Biochemist: The target is a YciI family protein from Telluribacter: MLYVIHAYDYTDEQALQRRLEVRPQHLETVRQLKADGHFVIGGALLSPDDQMIGSMMVVDFADETSLRQWLDHDPYVQGRVWEKIDVKPFREAKV

The starting nanobody, numbered sequentially, is: QVQLVESGGGLVQAGGSLRLSCAASGRITGNYLIGWFRQAQGKEREFVATIFISVPLTYYTNSVKGRFTISRDDATNTVYLQMNSLKPEDTAIYYCAALNVFDDYDKPDEKTYSYWGQGTQVTVSS

Predicted starting complex, target first:
């Protein structure tokens, strides 16, 4: 099942610093997911002034429960980078 | 578009000091870091030091820690590398680079994320 994830960062003054401090660990975690064949597309969500304010990913998991368990170990969750995580089932449009 | 110009290289005796400057022009957002890299003759380019634009983070490779200091002047959009206690093994071409810190889940691609200066030669004689 494909899922789309919209994760939104905390907005406090140290939020970007926390993101940048744990970013290497986050990238490694997602690169492993990609190597395992579970990652479709993703990256940073940006404000109009080109600042990172969140993340979007499309991933392939058996169900939302297994996805939420994987997310719980993401360095951006554990490091208080992502404040809110929205998960929806997703169907790609053919265009 | 970002343009980078290095200056301050030269010949110095071991134990001496130099200060490199990297003047950046164009739009640099808070999602950039400015860094110094070096390439000795016959070797691959290696990381030296970096400073983030929007947060108080700096990093140094182990061989320069305690000897080199990276800093920036926001008013002039210039990054400095103060190099103290120089050793002959510090001899290299030093490059300034502006790197985007967006999350990228592919392998790094220099032409996608990087602006580089032309380099400035540092030569440390024994």

Structural biologist: Every structure and binding effect here is a computer prediction rather than a measurement.

Biochemist: What happens with asparagine in place of Thr29 and valine in place of Gly30, in the binder's CDR1?

Structural biologist: The predicted effect is negative. The original residues only graze the target, Thr29 at Asp49 and Gln51, Gly30 at Leu16 and Gln51. The variant has no reliable placement, and neither mutation can be singled out.

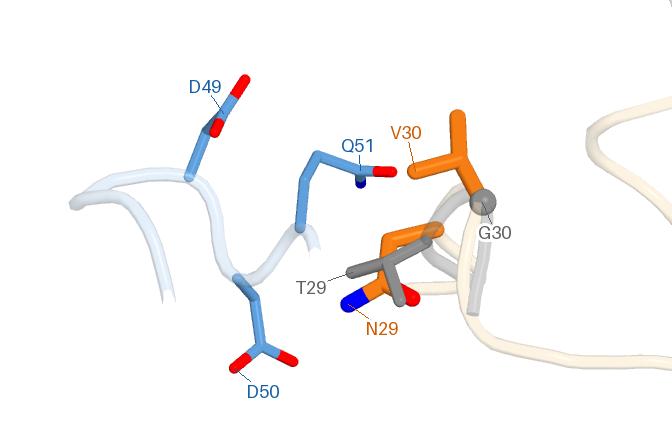
Asparagine in place of Thr29 and valine in place of Gly30, overlaid on the earlier pose near target Asp49, Asp50 and Gln51, with old side chains gray, new ones orange and target residues blue. Only one of the repeated predictions is pictured each time, with dashes for its possible hydrogen bonds; the description keeps to bonds found in a majority of the models.

Biochemist: And lysine in place of Gly30?

Structural biologist: Positive, in the prediction, so this becomes the template, the design that further mutations build on. Lysine forms a salt bridge with target Asp49 and rests against Gln51. The pose also shifts: binder Asp103 loses its salt bridges to target Arg19 and Arg23, while binder Tyr105 gains contact with target Leu20, Arg23 and Pro24. Either the charge pairing or the repositioning could explain the gain.

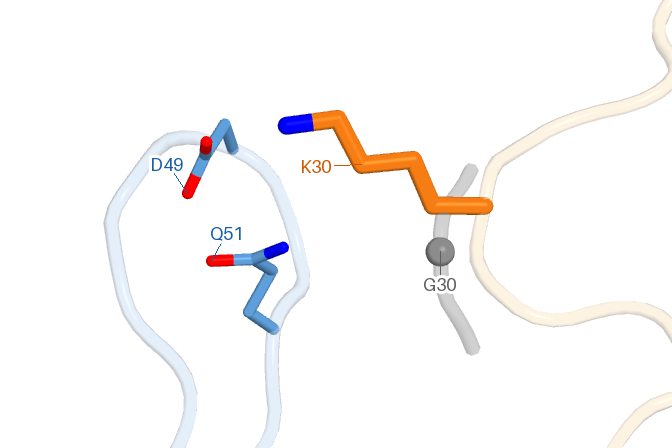
Lysine in place of Gly30, with target Asp49 and Gln51.

Biochemist: In CDR3, what about tyrosine in place of Asp106?

Structural biologist: That has a negative predicted effect. Both residues lie against target Pro24, but binder Tyr105 moves from target Leu20 and Arg23 toward Leu27 and Arg31, and binder Phe102 loses its backbone hydrogen bond to Arg23. The ring may crowd the loop.

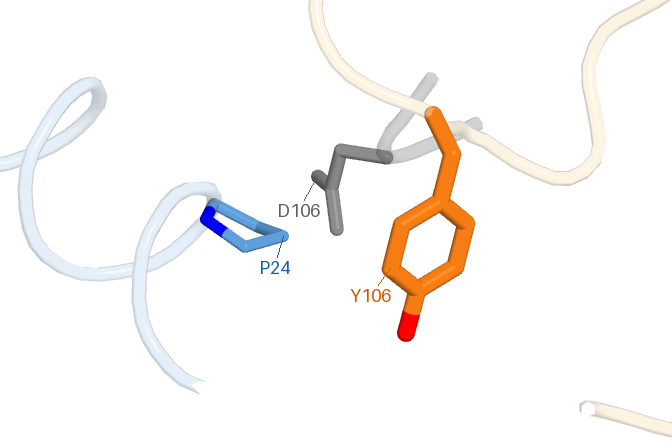
Tyrosine in place of Asp106, with target Pro24.

Biochemist: And glycine in place of Asp106?

Structural biologist: The predicted effect is positive, and glycine joins the template. It only brushes target Pro24, but neighboring binder Tyr105 now nestles against target Leu20. Dropping the side chain plausibly gives the loop room to settle.

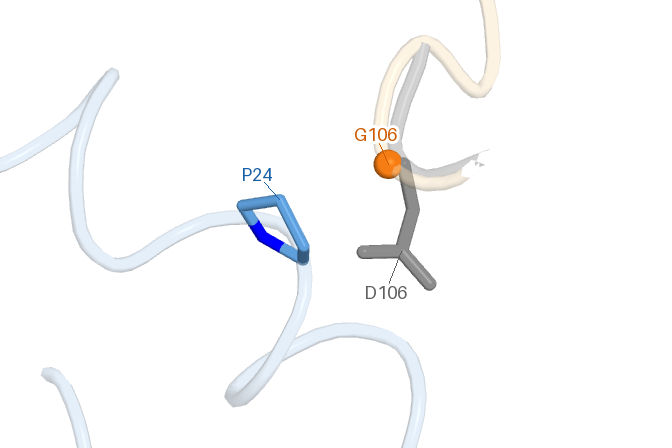
Glycine in place of Asp106, with target Pro24.

Biochemist: What does a round with glutamate in place of Asp104 and isoleucine in place of Tyr105 give?

Structural biologist: A strongly negative predicted effect. Position 104 switches its salt bridge from target Arg31 to Arg23. Tyr105 lay against target Leu20, Arg23 and Pro24 and hydrogen-bonded to Leu20's backbone; isoleucine makes only a backbone hydrogen bond to Arg31. Binder Phe102 and Asp103 also lose their backbone bonds to Arg23. Either mutation could be responsible.

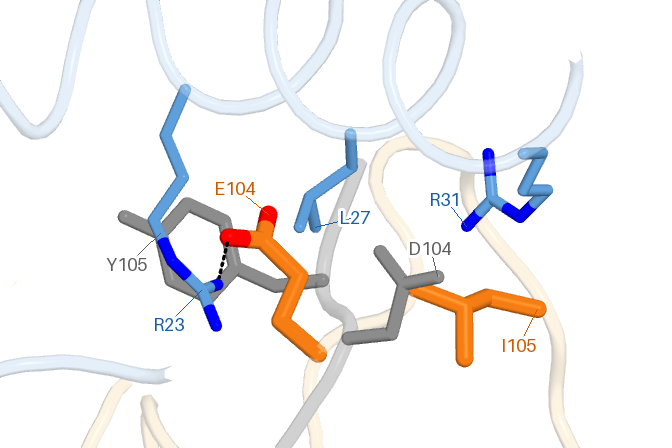
Glutamate in place of Asp104 and isoleucine in place of Tyr105, with target Arg23, Leu27 and Arg31, the old binder overlaid on the new pose.

Biochemist: In CDR2, how does tyrosine in place of Leu57 fare?

Structural biologist: The predicted effect is large and negative. Leucine sits against Gln17, Leu20 and Glu21 on a target helix. With tyrosine, no trustworthy pose emerges, so a poor fit for the ring is only an inference.

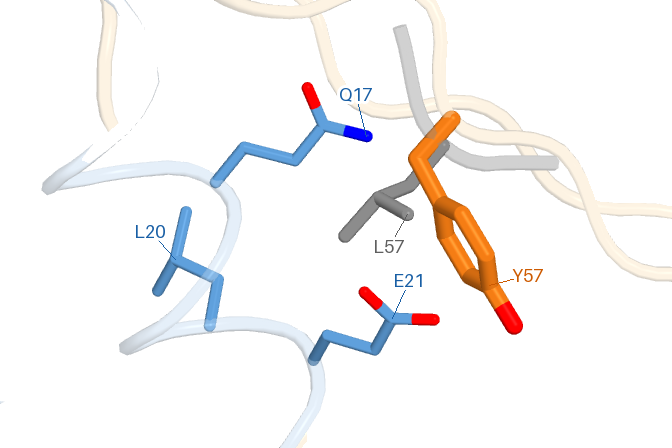
Tyrosine in place of Leu57, overlaid on the earlier pose, with target Gln17, Leu20 and Glu21.

Biochemist: What about tyrosine in place of Ser54 with methionine in place of Val55?

Structural biologist: Together, their predicted effect is strongly negative. Ser54 skims target Leu16 and Leu20, while Val55 fits against both and Gln17. The variant cannot be placed with confidence. Added bulk may be the trouble, at either position.

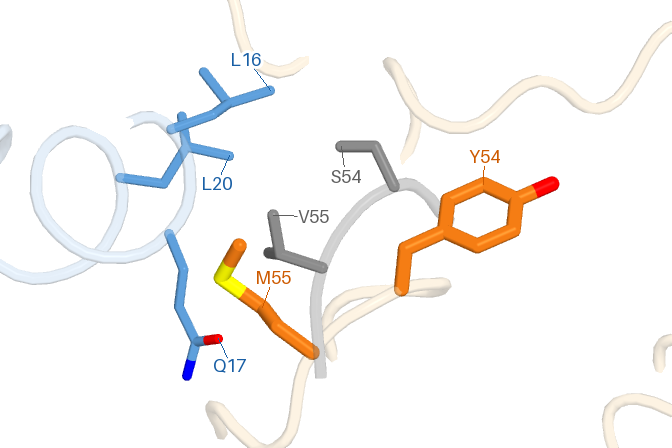
Tyrosine in place of Ser54 and methionine in place of Val55, with target Leu16, Gln17 and Leu20.

Biochemist: And aspartate in place of Pro56?

Structural biologist: The prediction is sharply negative. Proline leans on target Gln17, whereas aspartate finds no lasting partner. The binder also loses the Lys30 salt bridge and Tyr105's close fit against target Leu20. Proline's rigid ring may help shape CDR2.

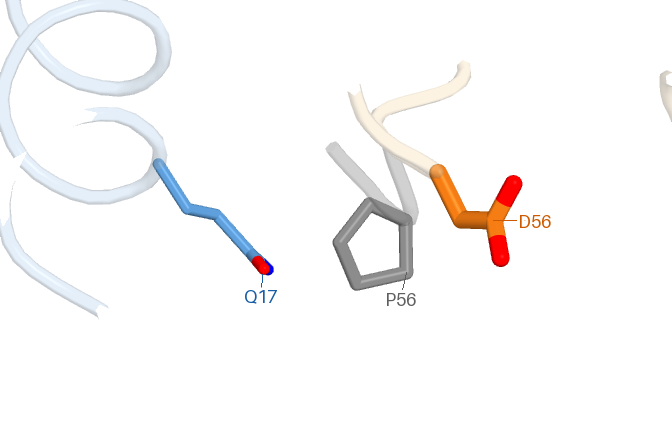
Aspartate in place of Pro56, with target Gln17.

Biochemist: What comes of leucine in place of Ile53, in CDR2, with isoleucine in place of Leu99, in CDR3?

Structural biologist: A positive predicted effect, and both enter the template. Neither position consistently touches the target, before or after, and binder Lys30 even loses its salt bridge to target Asp49. The contacts don't explain this gain, and neither mutation can be credited alone.

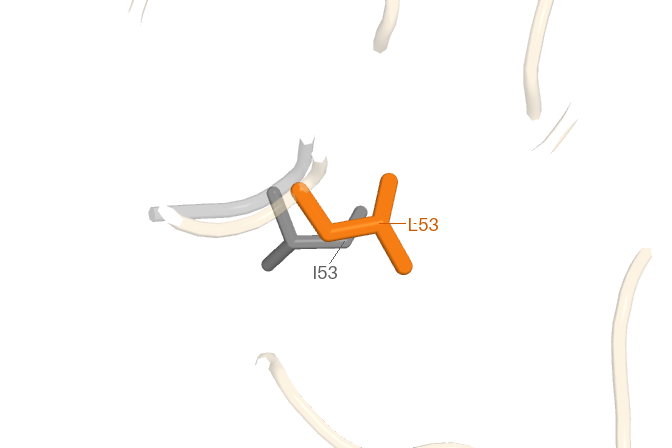
Leucine in place of Ile53, with no target residue near enough to show.

Biochemist: How about glutamate in place of Asp103?

Structural biologist: The predicted effect is essentially neutral, so the template stays. Both residues hydrogen-bond to target Arg23 through their backbone, which probably makes the extra side-chain length unimportant.

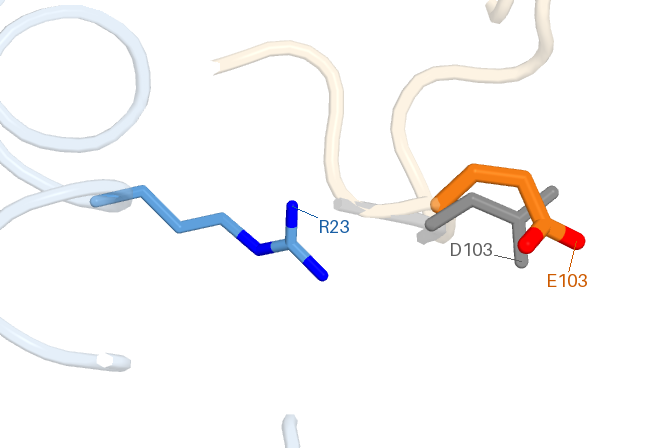
Glutamate in place of Asp103, with target Arg23.

Biochemist: And glutamate in place of Asp103 together with tyrosine in place of Gly106?

Structural biologist: That pair is predicted to have a strongly negative effect. The backbone bond to target Arg23 survives, and tyrosine touches target Pro24 more fully than glycine, but binder Tyr105 loses its close fit against target Leu20. Since glutamate alone is neutral, suspicion falls on tyrosine.

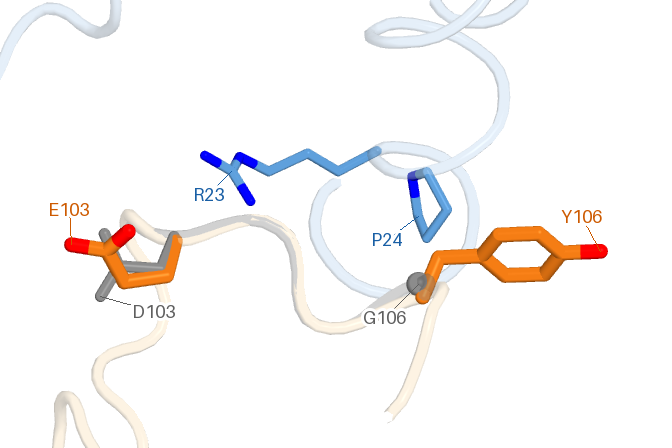
Glutamate in place of Asp103 and tyrosine in place of Gly106, with target Arg23 and Pro24.

Biochemist: What does tyrosine in place of Gly106 do alone?

Structural biologist: Its predicted effect is strongly negative too. It reaches target Pro24, Leu27 and Arg31, hydrogen-bonding to the last. But binder Phe102 and Asp103 lose their backbone bonds to target Arg23, and binder Asp104 its salt bridge to Arg31. The new contacts apparently cost the loop more valuable ones.

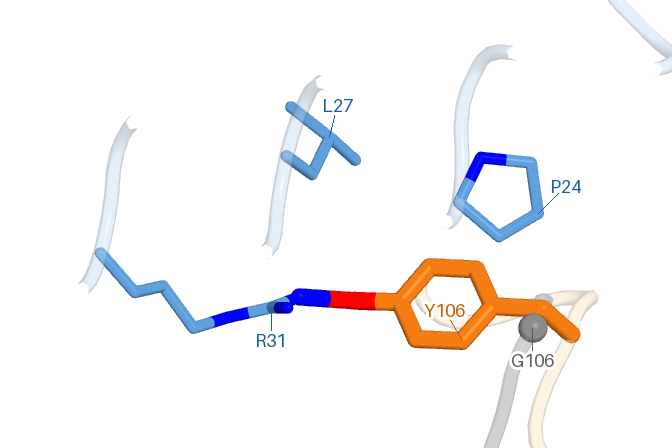
Tyrosine in place of Gly106, with target Pro24, Leu27 and Arg31.

Biochemist: Suppose methionine in place of Leu33, in CDR1, accompanies tyrosine in place of Gly106?

Structural biologist: Again, the predicted effect is large and negative. Neither residue at 33 steadily contacts the target. Tyrosine meets target Pro24, while binder Asp103 loses its bond to target Arg23 and binder Tyr105 fits less closely against target Leu20. Binder Lys107 escapes the like charge of target Arg31, evidently without making up the loss.

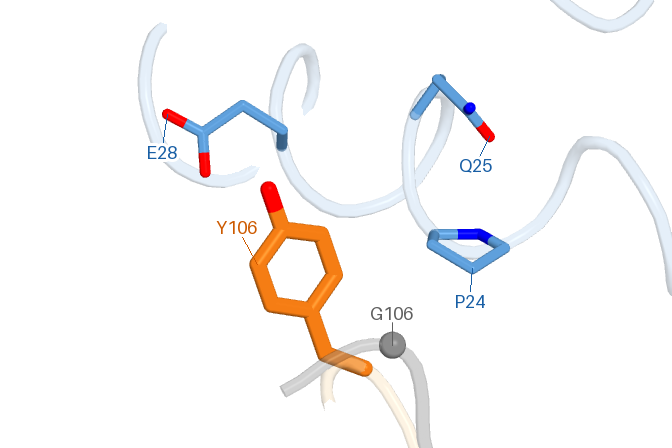
Tyrosine in place of Gly106, with target Pro24, Gln25 and Glu28.

Biochemist: What about arginine in place of Tyr105?

Structural biologist: The effect is predicted to be negative. Tyrosine's contacts with target Leu20, Arg23 and Pro24 give way to a backbone hydrogen bond to Arg31. Binder Asp104 loses its salt bridge and takes over backbone bonding to Arg23 from binder Phe102 and Asp103. The isoleucine variant rearranges similarly, suggesting that tyrosine's ring and hydroxyl anchor the loop.

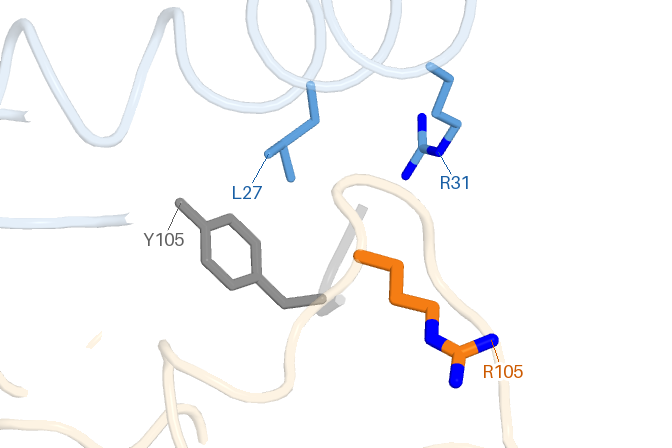
Arginine in place of Tyr105, with target Leu27 and Arg31, the old binder overlaid on the new pose.

Biochemist: And tyrosine in place of Val55?

Structural biologist: Strongly negative, by prediction. Tyrosine still touches target Leu16, Gln17 and Leu20, but binder Pro56 loses its fit against Gln17, and binder Leu57 and Tyr105 theirs against Leu20. The larger ring seems to wedge them away.

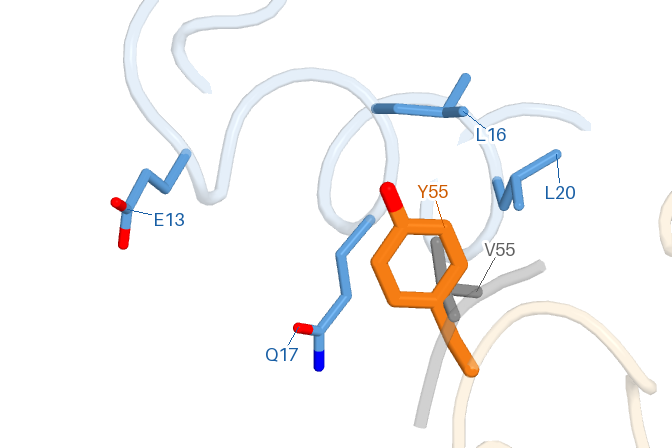
Tyrosine in place of Val55, with target Glu13, Leu16, Gln17 and Leu20.

Biochemist: What about aspartate in place of Val55?

Structural biologist: That carries a large negative predicted effect, with no dependable pose. Aspartate is close to valine in size but would put a charge against target Leu16 and Leu20. This site appears to need a side chain both compact and nonpolar.

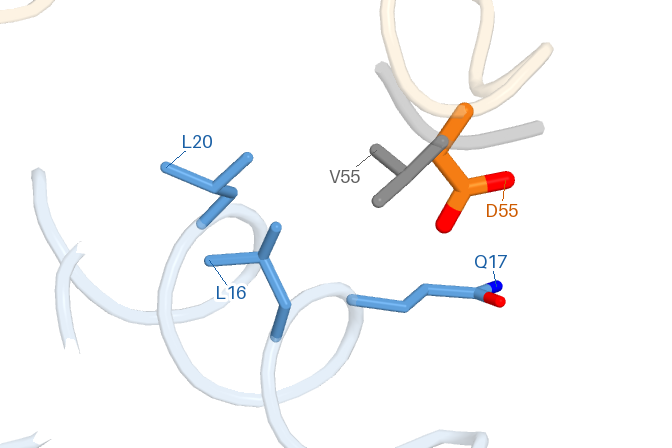
Aspartate in place of Val55, overlaid on the earlier pose, with target Leu16, Gln17 and Leu20.

Biochemist: Which design comes out best overall?

Structural biologist: The template with lysine in place of Gly30, leucine in place of Ile53, isoleucine in place of Leu99 and glycine in place of Asp106. It is predicted to be far better than the start, with a confidently modelled interface.

Its sequence is: QVQLVESGGGLVQAGGSLRLSCAASGRITKNYLIGWFRQAQGKEREFVATIFLSVPLTYYTNSVKGRFTISRDDATNTVYLQMNSLKPEDTAIYYCAAINVFDDYGKPDEKTYSYWGQGTQVTVSS

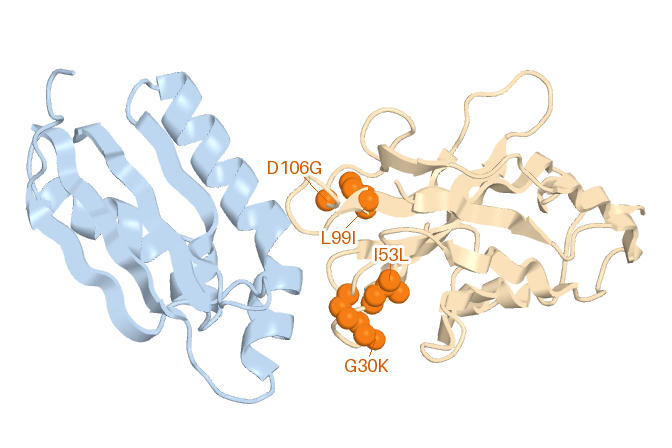
The final complex, target pale blue and binder pale orange, with side chains that differ from the start as orange spheres.

Biochemist: So what does this target want from a binder?

Structural biologist: The predictions favor compact, nonpolar residues at binder 55 to 57, here valine, proline and leucine, against the target helix bearing Leu16, Gln17, Leu20 and Glu21, with binder Phe52 also covering Leu20.

In CDR3, they favor tyrosine at 105 against target Leu20, Arg23 and Pro24, with glycine beside it at 106. The backbone of binder 101 to 103 hydrogen-bonds to Arg23, and either acidic residue suits 103. Binder Phe102 meets target Leu46 and Met52, while binder Asp104 and Lys107 pair with target Arg31 and Glu28, respectively. In CDR1, Asn31 bonds to the backbone of target Asp50, and lysine is favored at 30, though its salt bridge appears dispensable.

The predictions argue against tyrosine at binder 55, 57 or 106, aspartate at 55 or 56, and giving up Tyr105, even when the replacement makes new contacts of its own.